The surface that this antibody covered was a patch of beta strands and neighbouring loops on a DUF1905 domain-containing protein from Actinomycetes. It offered threonines, a histidine and some small hydrophobic side chains, bordered by acidic residues.

Here is the target: MPFHATLVRRPGPGGWVFAPVPGSHAPEVAGPFGRVPVTATVDGHTWATSVWRDREAGWLLPVPARVRRGKDDGDTVIAEVAVDPGRL

And here is the starting antibody Fv: VH: QVQLVQSGAEVKKPGASVKVSCKASGYTFTMYFIHWVRQAPGQGLEWMGRINAKYGTTKYAPRLQDRVTMTRDTSTSTVYMELSSLRSEDTAVYYCARQSAVTATSFDVWGQGTTVTVSS VL: DVVMTQSPLSLPVTLGQPASISCKSSQSLSVYGYNDFLNWFQQRPGQSPRRLIYKTSERDSGVPDRFSGSGSGTDFTLKISRVEAEDVGVYYCMQSLQSPFTFGQGTRLEIK

Structure prediction before any mutation:
């Protein structure tokens, strides 16, 4: 089920951009290192990636520049994640 | 009560800078972006940019990016917008408005506005 | 930049009659089949803007049900089913699809 997420650029090397994943759309349990492999769709673009459990910020979906196509920190995307059981 | 309270009116000469503050209360400051929108007399609304209150990362309108700087102070829940090299066309009411970083709702709360007058 | 064009720019209305405001975007605001990046604001005389509608059709808290929003793609509409004296002001659409966020020129609603 799709959800709206406002992109957040976190500081640090690389300057990664994330879509926060609401708890209702997030994996029920974390994998090793707080990571769960997913198939993600953002604004109609689908790719294989992972979501990451951050102790402070909750679940985060990294969104590569090629996917967000000019969207950045503060822009809203429509996202969907599905746990990828073949990669657990 | 959720509020954004802005600093008072400013009168400036061309070439000067102005720094407007926007103090948030009644909500978790670091869960929101703060945007700045201005309105010249008798004109419409122009988006100036935004700042992430948690991380301090910014995005500016391309027309203004050479002259605008946004900062925040999380200890006082306050955002600052500084506009430099002022011109008469920068005369406007400057508003701050919030956007949730979590629920993706935009501009549900606005500040009261700060009038900046640039005159020779 | 996405250009937002409102019509009419001036809208005199008789009390109790309906009003309709059009907002058109220079590019589609539809993403993944959703039209969720169009917002409407009201600015009463002497006041800050107030959000009325978000996600094209969702009324903000405290907004009377005589206000409704609709549309898709490039064409969006704000309707007021029965105009009241308190509705006097300027109405703006805004796209939040991509930066810079951009507003329509505004529609000034007056009681004639």
């Amino acid at each position: 089920m799709p959800f709206h997420a406002t992109l957040v650029r976190r500081p640090g090397p690389g300057g990664w951009v994330f879509a926060p994943v609401p708890g209702s759309h997030a994996p029920e349990v974390a994998g090793p290192f707080g990571r769960v492999p997913v198939t993600a769709t953002v604004d109609g673009h689908t790719w294989a990636t992972s979501v990451w459990r951050d102790r402070e910020a909750g679940w985060l979906l990294p969104v590569p520049a090629r996917v967000r196509r000019g969207k950045d920190d503060g822009d809203t995307v429509i996202a969907e994640v599905a746990v990828d059981p073949g990669r657990l | 009560q959720v509020q954004l309270v802005q600093s008072g009116a400013e009168v400036k000469k061309p070439g000067a800078s102005v720094k407007v503050s926007c103090k948030a209360s009644g909500y978790t400051f670091t869960m929101y972006f703060i945007h700045w929108v201005r309105q010249a007399p008798g004109q419409g609304l122009e988006w100036m940019g935004r700042i992430n209150a948690k991380y301090g990362t910014t995005k500016y309108a391309p027309r203004l990016q050479d002259r605008v700087t946004m900062t925040r102070d999380t200890s006082t829940s306050t955002v600052y917008m500084e506009l430099s090299s002022l011109r008469s066309e920068d005369t406007a009411v400057y508003y701050c408005a919030r956007q949730s970083a979590v629920t993706a709702t935009s501009f549900d709360v606005w500040g009261q506005g700060t009038t900046v007058t640039v005159s020779s | 930049d996405v250009v937002m064009t409102q019509s009419p720019l001036s809208l005199p209305v008789t009390l109790g009659q309906p009003a309709s405001i059009s907002c058109k975007s220079s590019q589609s605001l539809s993403v993944y089949g959703y039209n969720d990046f169009l917002n409407w604001f009201q600015q009463r005389p002497g006041q800050s803007p107030r959000r009325l509608i978000y996600k094209t059709s969702e009324r903000d808290s405290g907004v009377p049900d005589r206000f409704s929003g609709s549309g898709s793609g490039t064409d969006f509409t704000l309707k007021i089913s029965r105009v009241e004296a308190e509705d006097v002001g300027v109405y703006y659409c805004m796209q939040s699809l991509q930066s810079p966020f951009t507003f329509g020129q505004g529609t000034r609603l007056e009681i004639k």

Every structure and every gain or loss in binding was a computed prediction, unchecked by experiment. I'll mark heavy-chain residues H: and light-chain residues L:, leaving the target's without a prefix. Numbering runs sequentially along each chain.

## Mutant 1

We begin with two edits, H:Tyr55 to Trp and L:Tyr32 to Gly. H:Tyr55 lay against Val8, Arg10 and Pro11, hydrogen-bonding to Arg10, while L:Tyr32 covered Thr41, Asp43 and Gly44 and hydrogen-bonded to Glu80. The pair scored below the starting design. No reliable pose emerged, and I can't separate the effect of enlarging one ring from that of removing the other.

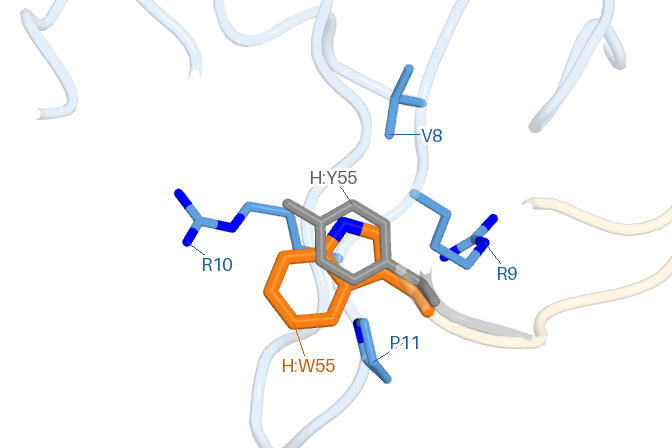
H:Tyr55 to Trp, with the old side chain gray, the new one orange, and target residues Val8 through Pro11 blue. Only one of the repeated predictions is pictured each time, with dashes for its possible hydrogen bonds; only those that persist from model to model count as bonds in the text.

## Mutant 2

H:Phe33 to Lys replaced a CDR-H1 ring that rested on Thr6, Asp73 and Gly74. This scored far below the start, and the complex could not be modelled with confidence. Even with an aspartate nearby, a flexible, charged chain was presumably a poor substitute for a flat ring.

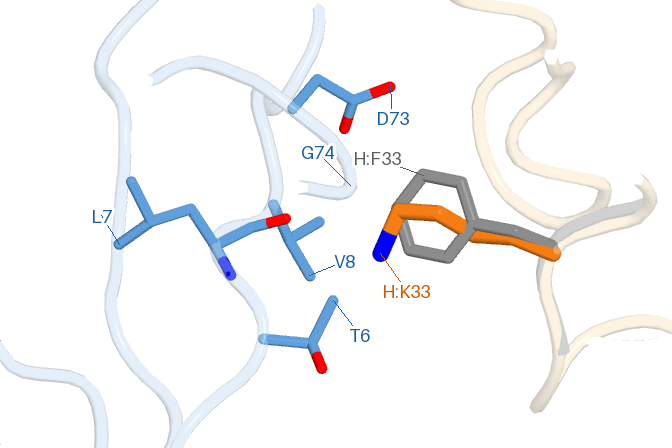
H:Phe33 to Lys, overlaid on the earlier pose, near Thr6, Asp73 and Gly74.

## Mutant 3

Back in CDR-H2, H:Tyr55 to Leu removed the ring beside Val8, Arg10 and Pro11. The result scored far below the start. There was no dependable pose to inspect, but hydrophobicity alone apparently wasn't enough here.

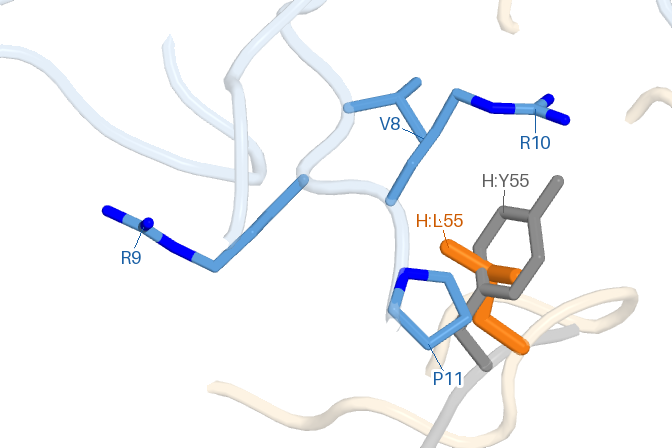
H:Tyr55 to Leu beside Val8, Arg10 and Pro11.

## Mutant 4

L:Asp36 to Leu changed a CDR-L1 residue that leaned on His4 and hydrogen-bonded to it. Leucine scored far below aspartate, leaving the binding geometry uncertain. Its side chain cannot form hydrogen bonds, which may account for the loss.

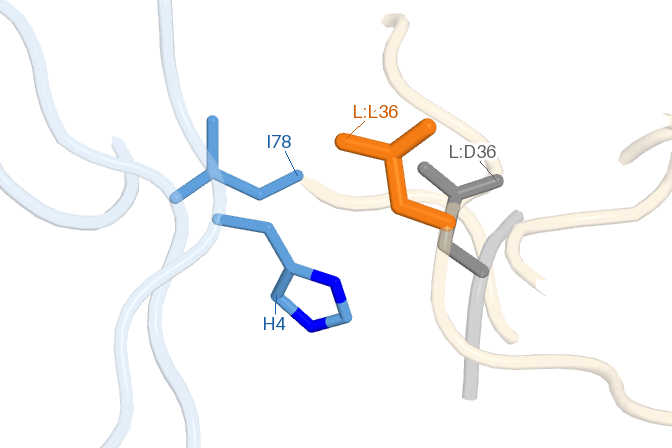
L:Asp36 to Leu near His4 and Ile78.

## Mutant 5

What about L:Asp36 to Tyr, at that same contact with His4? It scored below the start, again without a trustworthy pose. Together, the two replacements suggested that the histidine preferred a short, acidic partner.

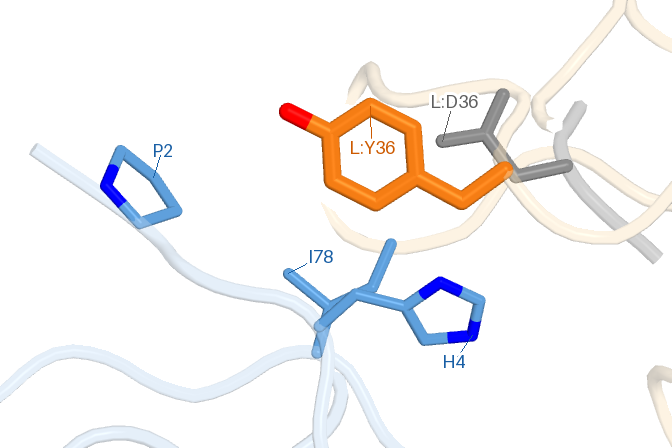
L:Asp36 to Tyr with Pro2, His4 and Ile78.

## Mutant 6

In CDR-H3, H:Ala101 to Val enlarged a residue that only grazed Thr6 and Pro20. This mutant scored above the start and became the current lead. The valine settled against Val8, so its extra methyl groups probably buried hydrophobic surface beyond alanine's reach.

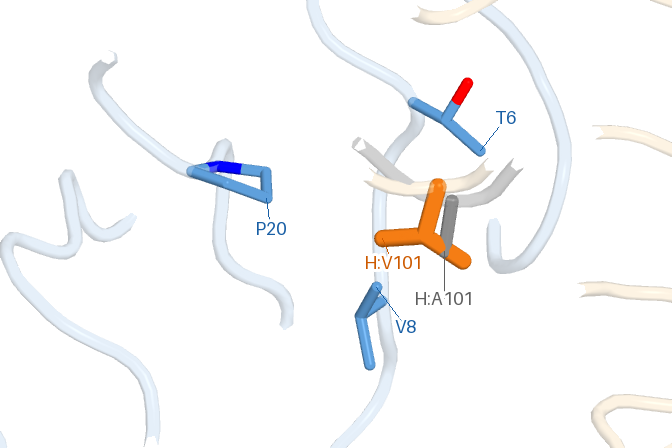
H:Ala101 to Val among Thr6, Val8 and Pro20.

## Mutant 7

H:Phe33 to Ile revisited the ring over Thr6, Asp73 and Gly74. It scored below the current lead. Isoleucine merely brushed Thr6 and Gly74, although H:Val101 gained contact with Thr6. As with lysine, the likely problem was losing the broad aromatic face.

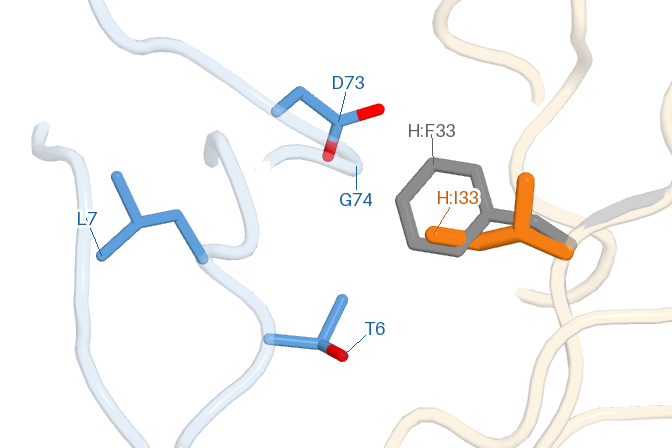
H:Phe33 to Ile near Thr6, Asp73 and Gly74.

## Mutant 8

Here L:Tyr32 to Gly came with L:Gln98 to His. The tyrosine covered Thr41, Asp43 and Gly44, whereas the glutamine had no lasting target contact. Together they scored below the current lead.

Glycine scarcely reached Gly44, and the histidine found no regular partner. L:Val31 lost Ile78 and L:Ser99 lost its hydrogen bond to Asp75, while H:Gln99 gained one to Thr76 and L:Asp36 met Ile78. I suspect the missing ring, but neither edit was tested alone.

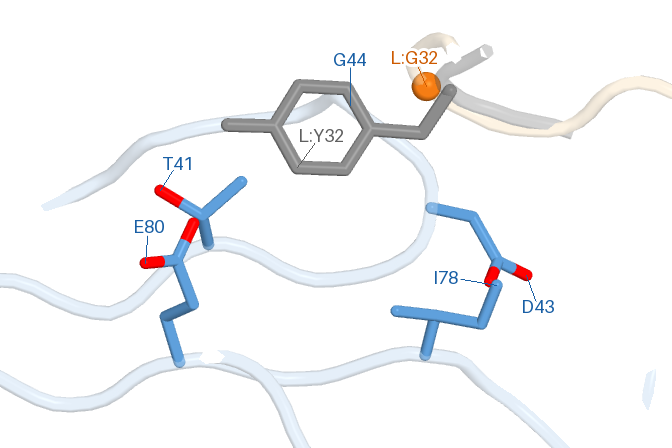
L:Tyr32 to Gly facing Thr41, Asp43 and Gly44.

## Mutant 9

Next came H:Arg50 to Lys with L:Phe37 to Gly. The arginine hydrogen-bonded to the Asp73 backbone, lay on Gly74 and formed a salt bridge with Asp75; the phenylalanine sat against Thr76 and Ile78. This combination scored far below the current lead and gave no convincing pose. Lysine kept the charge but lacked arginine's spread of hydrogen-bond donors, and glycine left no side chain, so either could have mattered.

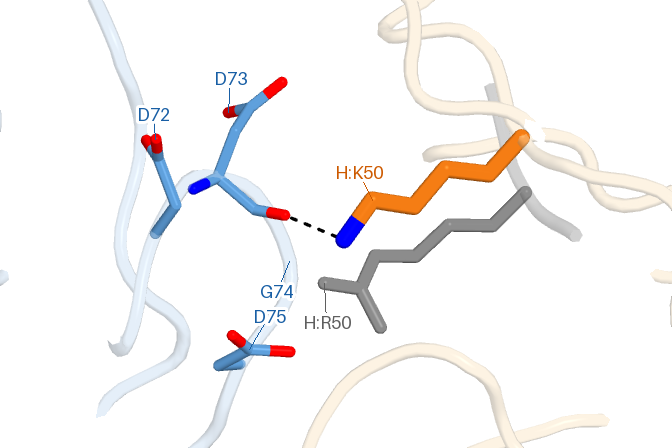
H:Arg50 to Lys beside Asp73, Gly74 and Asp75.

## Mutant 10

H:Arg50 to Tyr changed that same partner of Asp73, Gly74 and Asp75, while H:Asn52 to Met replaced a residue skimming Val8 and Asp73. The mutant scored far below the current lead.

Tyrosine still hydrogen-bonded to Asp73 and lay against it and Gly74, and both the methionine and H:Phe33 reached Val8. But the salt bridge to Asp75 was gone, a plausible cost, although the paired edits left the cause open.

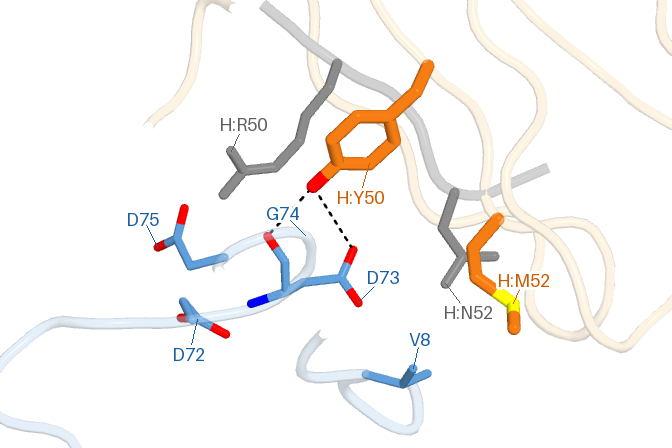
H:Arg50 to Tyr and H:Asn52 to Met, with Val8, Asp73, Gly74 and Asp75.

## Mutant 11

H:Ser106 to Val altered a CDR-H3 residue with no consistent hold on the target. It scored above the current lead and was carried forward alongside H:Val101. The new valine made no persistent contact either, so the contacts didn't explain the gain. Perhaps it steadied the loop.

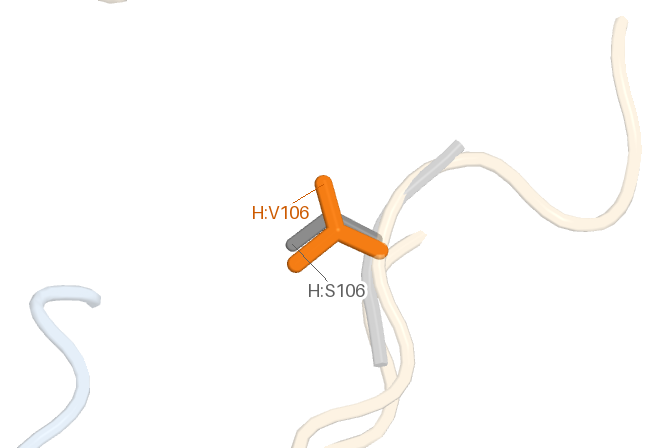
H:Ser106 to Val, with no target residue near enough to draw.

## Mutant 12

H:Tyr55 to Gln put a polar chain in place of the ring against Val8, Arg10 and Pro11. Glutamine scored below the current lead. It kept only Pro11, though hydrogen bonds appeared from H:Asn52 to Asp73 and from H:Gln99 to Thr76. Like leucine, it probably couldn't span this patch as tyrosine did.

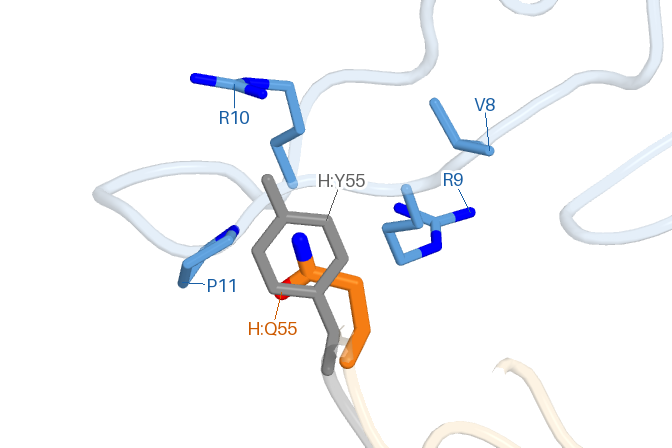
H:Tyr55 to Gln alongside Val8, Arg10 and Pro11.

## Mutant 13

With L:Tyr32 to Arg, a positive charge replaced the ring over Thr41, Asp43 and Gly44. This one scored far below the current lead. Yet arginine kept those neighbours and added a salt bridge to Glu80, so the contacts offered no explanation. Ordering and desolvating a long, charged chain may have cost more than the bridge returned.

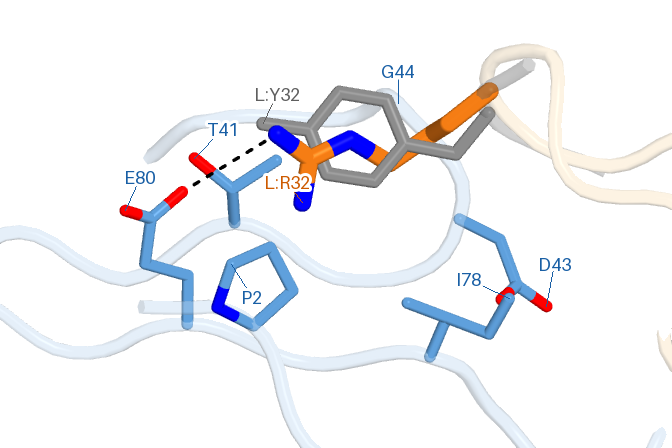
L:Tyr32 to Arg with Thr41, Asp43, Gly44 and Glu80.

## Mutant 14

H:Ser100 to Thr added a methyl group to a residue whose backbone hydrogen-bonded to Thr6. The edit scored below the current lead. That bond survived, and the H:Val101 backbone gained one to Thr6, leaving the drop unexplained. Branching here may have strained the loop.

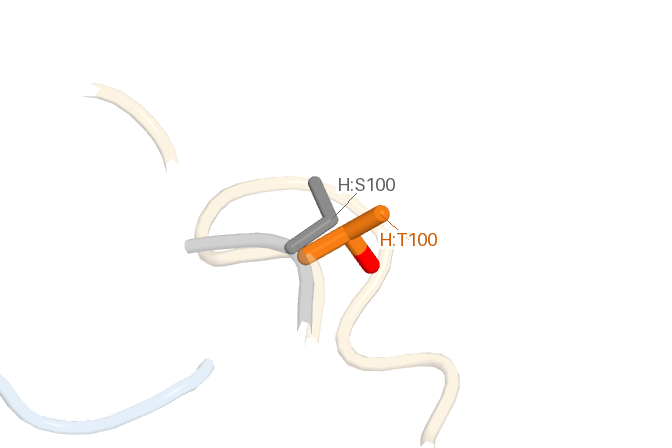
H:Ser100 to Thr, with no target residue within drawing range.

## Mutant 15

Now take H:Gln99 to Leu with L:Phe101 to Trp. The glutamine hydrogen-bonded to Thr6 and the Gly74 backbone, and the phenylalanine just brushed Asp75. Scoring above the current lead, this pair took its place.

Leucine nestled against Thr6 and Thr76, while tryptophan lightly touched Gly74 and Thr76. L:Phe37 gained Val77 and the L:Ser96 backbone hydrogen-bonded to Thr76, though L:Tyr32 lost Asp43. Threonines offer methyl groups as well as hydroxyls, so closer nonpolar contact may have outweighed the lost bonds, but I can't credit either edit alone.

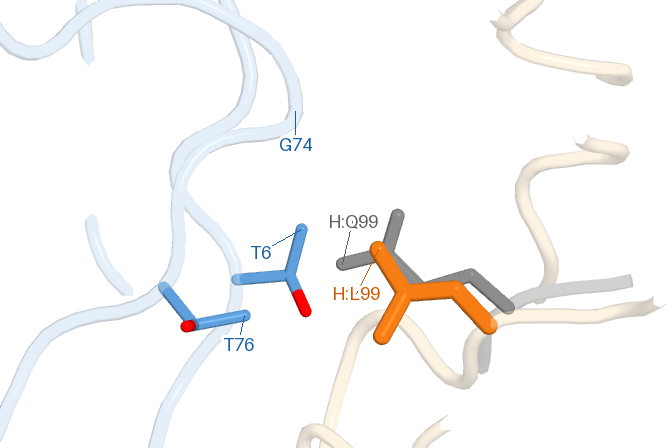
H:Gln99 to Leu near Thr6, Gly74 and Thr76.

## Mutant 16

L:Phe37 to Leu was paired with L:Ser99 to Arg. The ring now touched His4, Thr76, Val77 and Ile78, and the serine hydrogen-bonded to Asp75. These edits scored far below the current lead.

Arginine formed a salt bridge with Asp75 and bonded to the Gly70 backbone, H:Lys59 paired with Asp72, and H:Arg50 bonded to the Gly74 backbone. Leucine, however, kept only Thr76, which lost its contacts with H:Leu99, H:Ala104 and L:Ser96. Whichever edit was responsible, the added polar contacts apparently couldn't offset a looser fit over the strands.

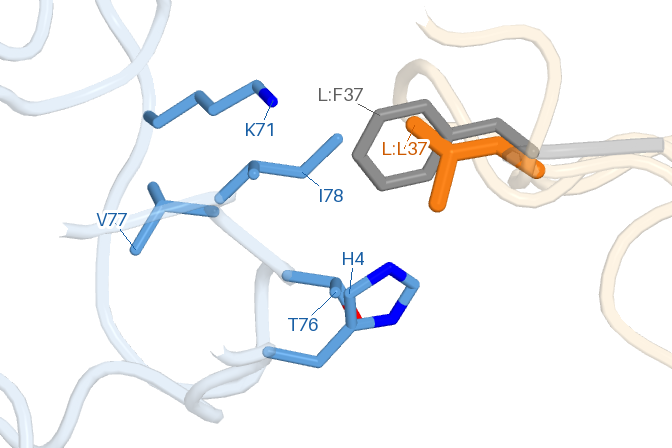
L:Phe37 to Leu with His4, Thr76, Val77 and Ile78.

## Putting it together

The best design was mutant 15, which scored far above the start and had a confidently predicted interface. It carried H:Ala101 to Val, H:Ser106 to Val, H:Gln99 to Leu and L:Phe101 to Trp.

Here is its sequence: VH: QVQLVQSGAEVKKPGASVKVSCKASGYTFTMYFIHWVRQAPGQGLEWMGRINAKYGTTKYAPRLQDRVTMTRDTSTSTVYMELSSLRSEDTAVYYCARLSVVTATVFDVWGQGTTVTVSS VL: DVVMTQSPLSLPVTLGQPASISCKSSQSLSVYGYNDFLNWFQQRPGQSPRRLIYKTSERDSGVPDRFSGSGSGTDFTLKISRVEAEDVGVYYCMQSLQSPWTFGQGTRLEIK

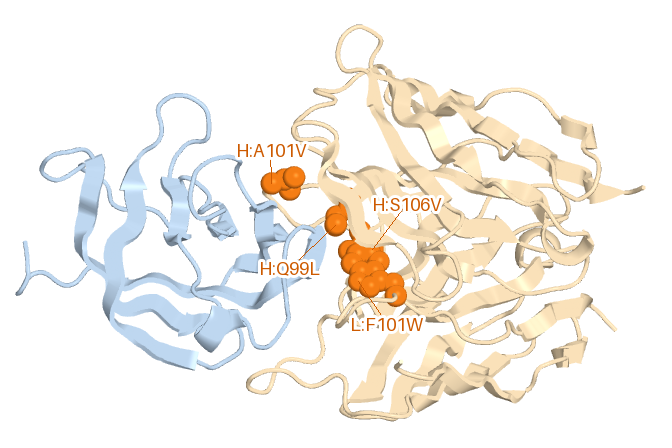
The final complex, with the target pale blue, the binder pale orange, and side chains that differ from the start as orange spheres.

So what did this target want? Over the strands, the predictions favored hydrophobic cover: rings at H:Phe33 and probably L:Phe37, and a small branched side chain at H:Val101. They also favored H:Leu99 and L:Trp101 as a pair, and H:Val106 away from direct contact. Toward the edges, they preferred tyrosine at H:Tyr55 and L:Tyr32.

The favored polar partners were specific: L:Asp36 for His4, a small H:Ser100 with its backbone bonded to Thr6, and, on the evidence of paired edits, H:Arg50 for Asp73 through Asp75. The predictions argued against trading interface rings for smaller or flexible side chains, and against assuming that an extra salt bridge would pay for the loss.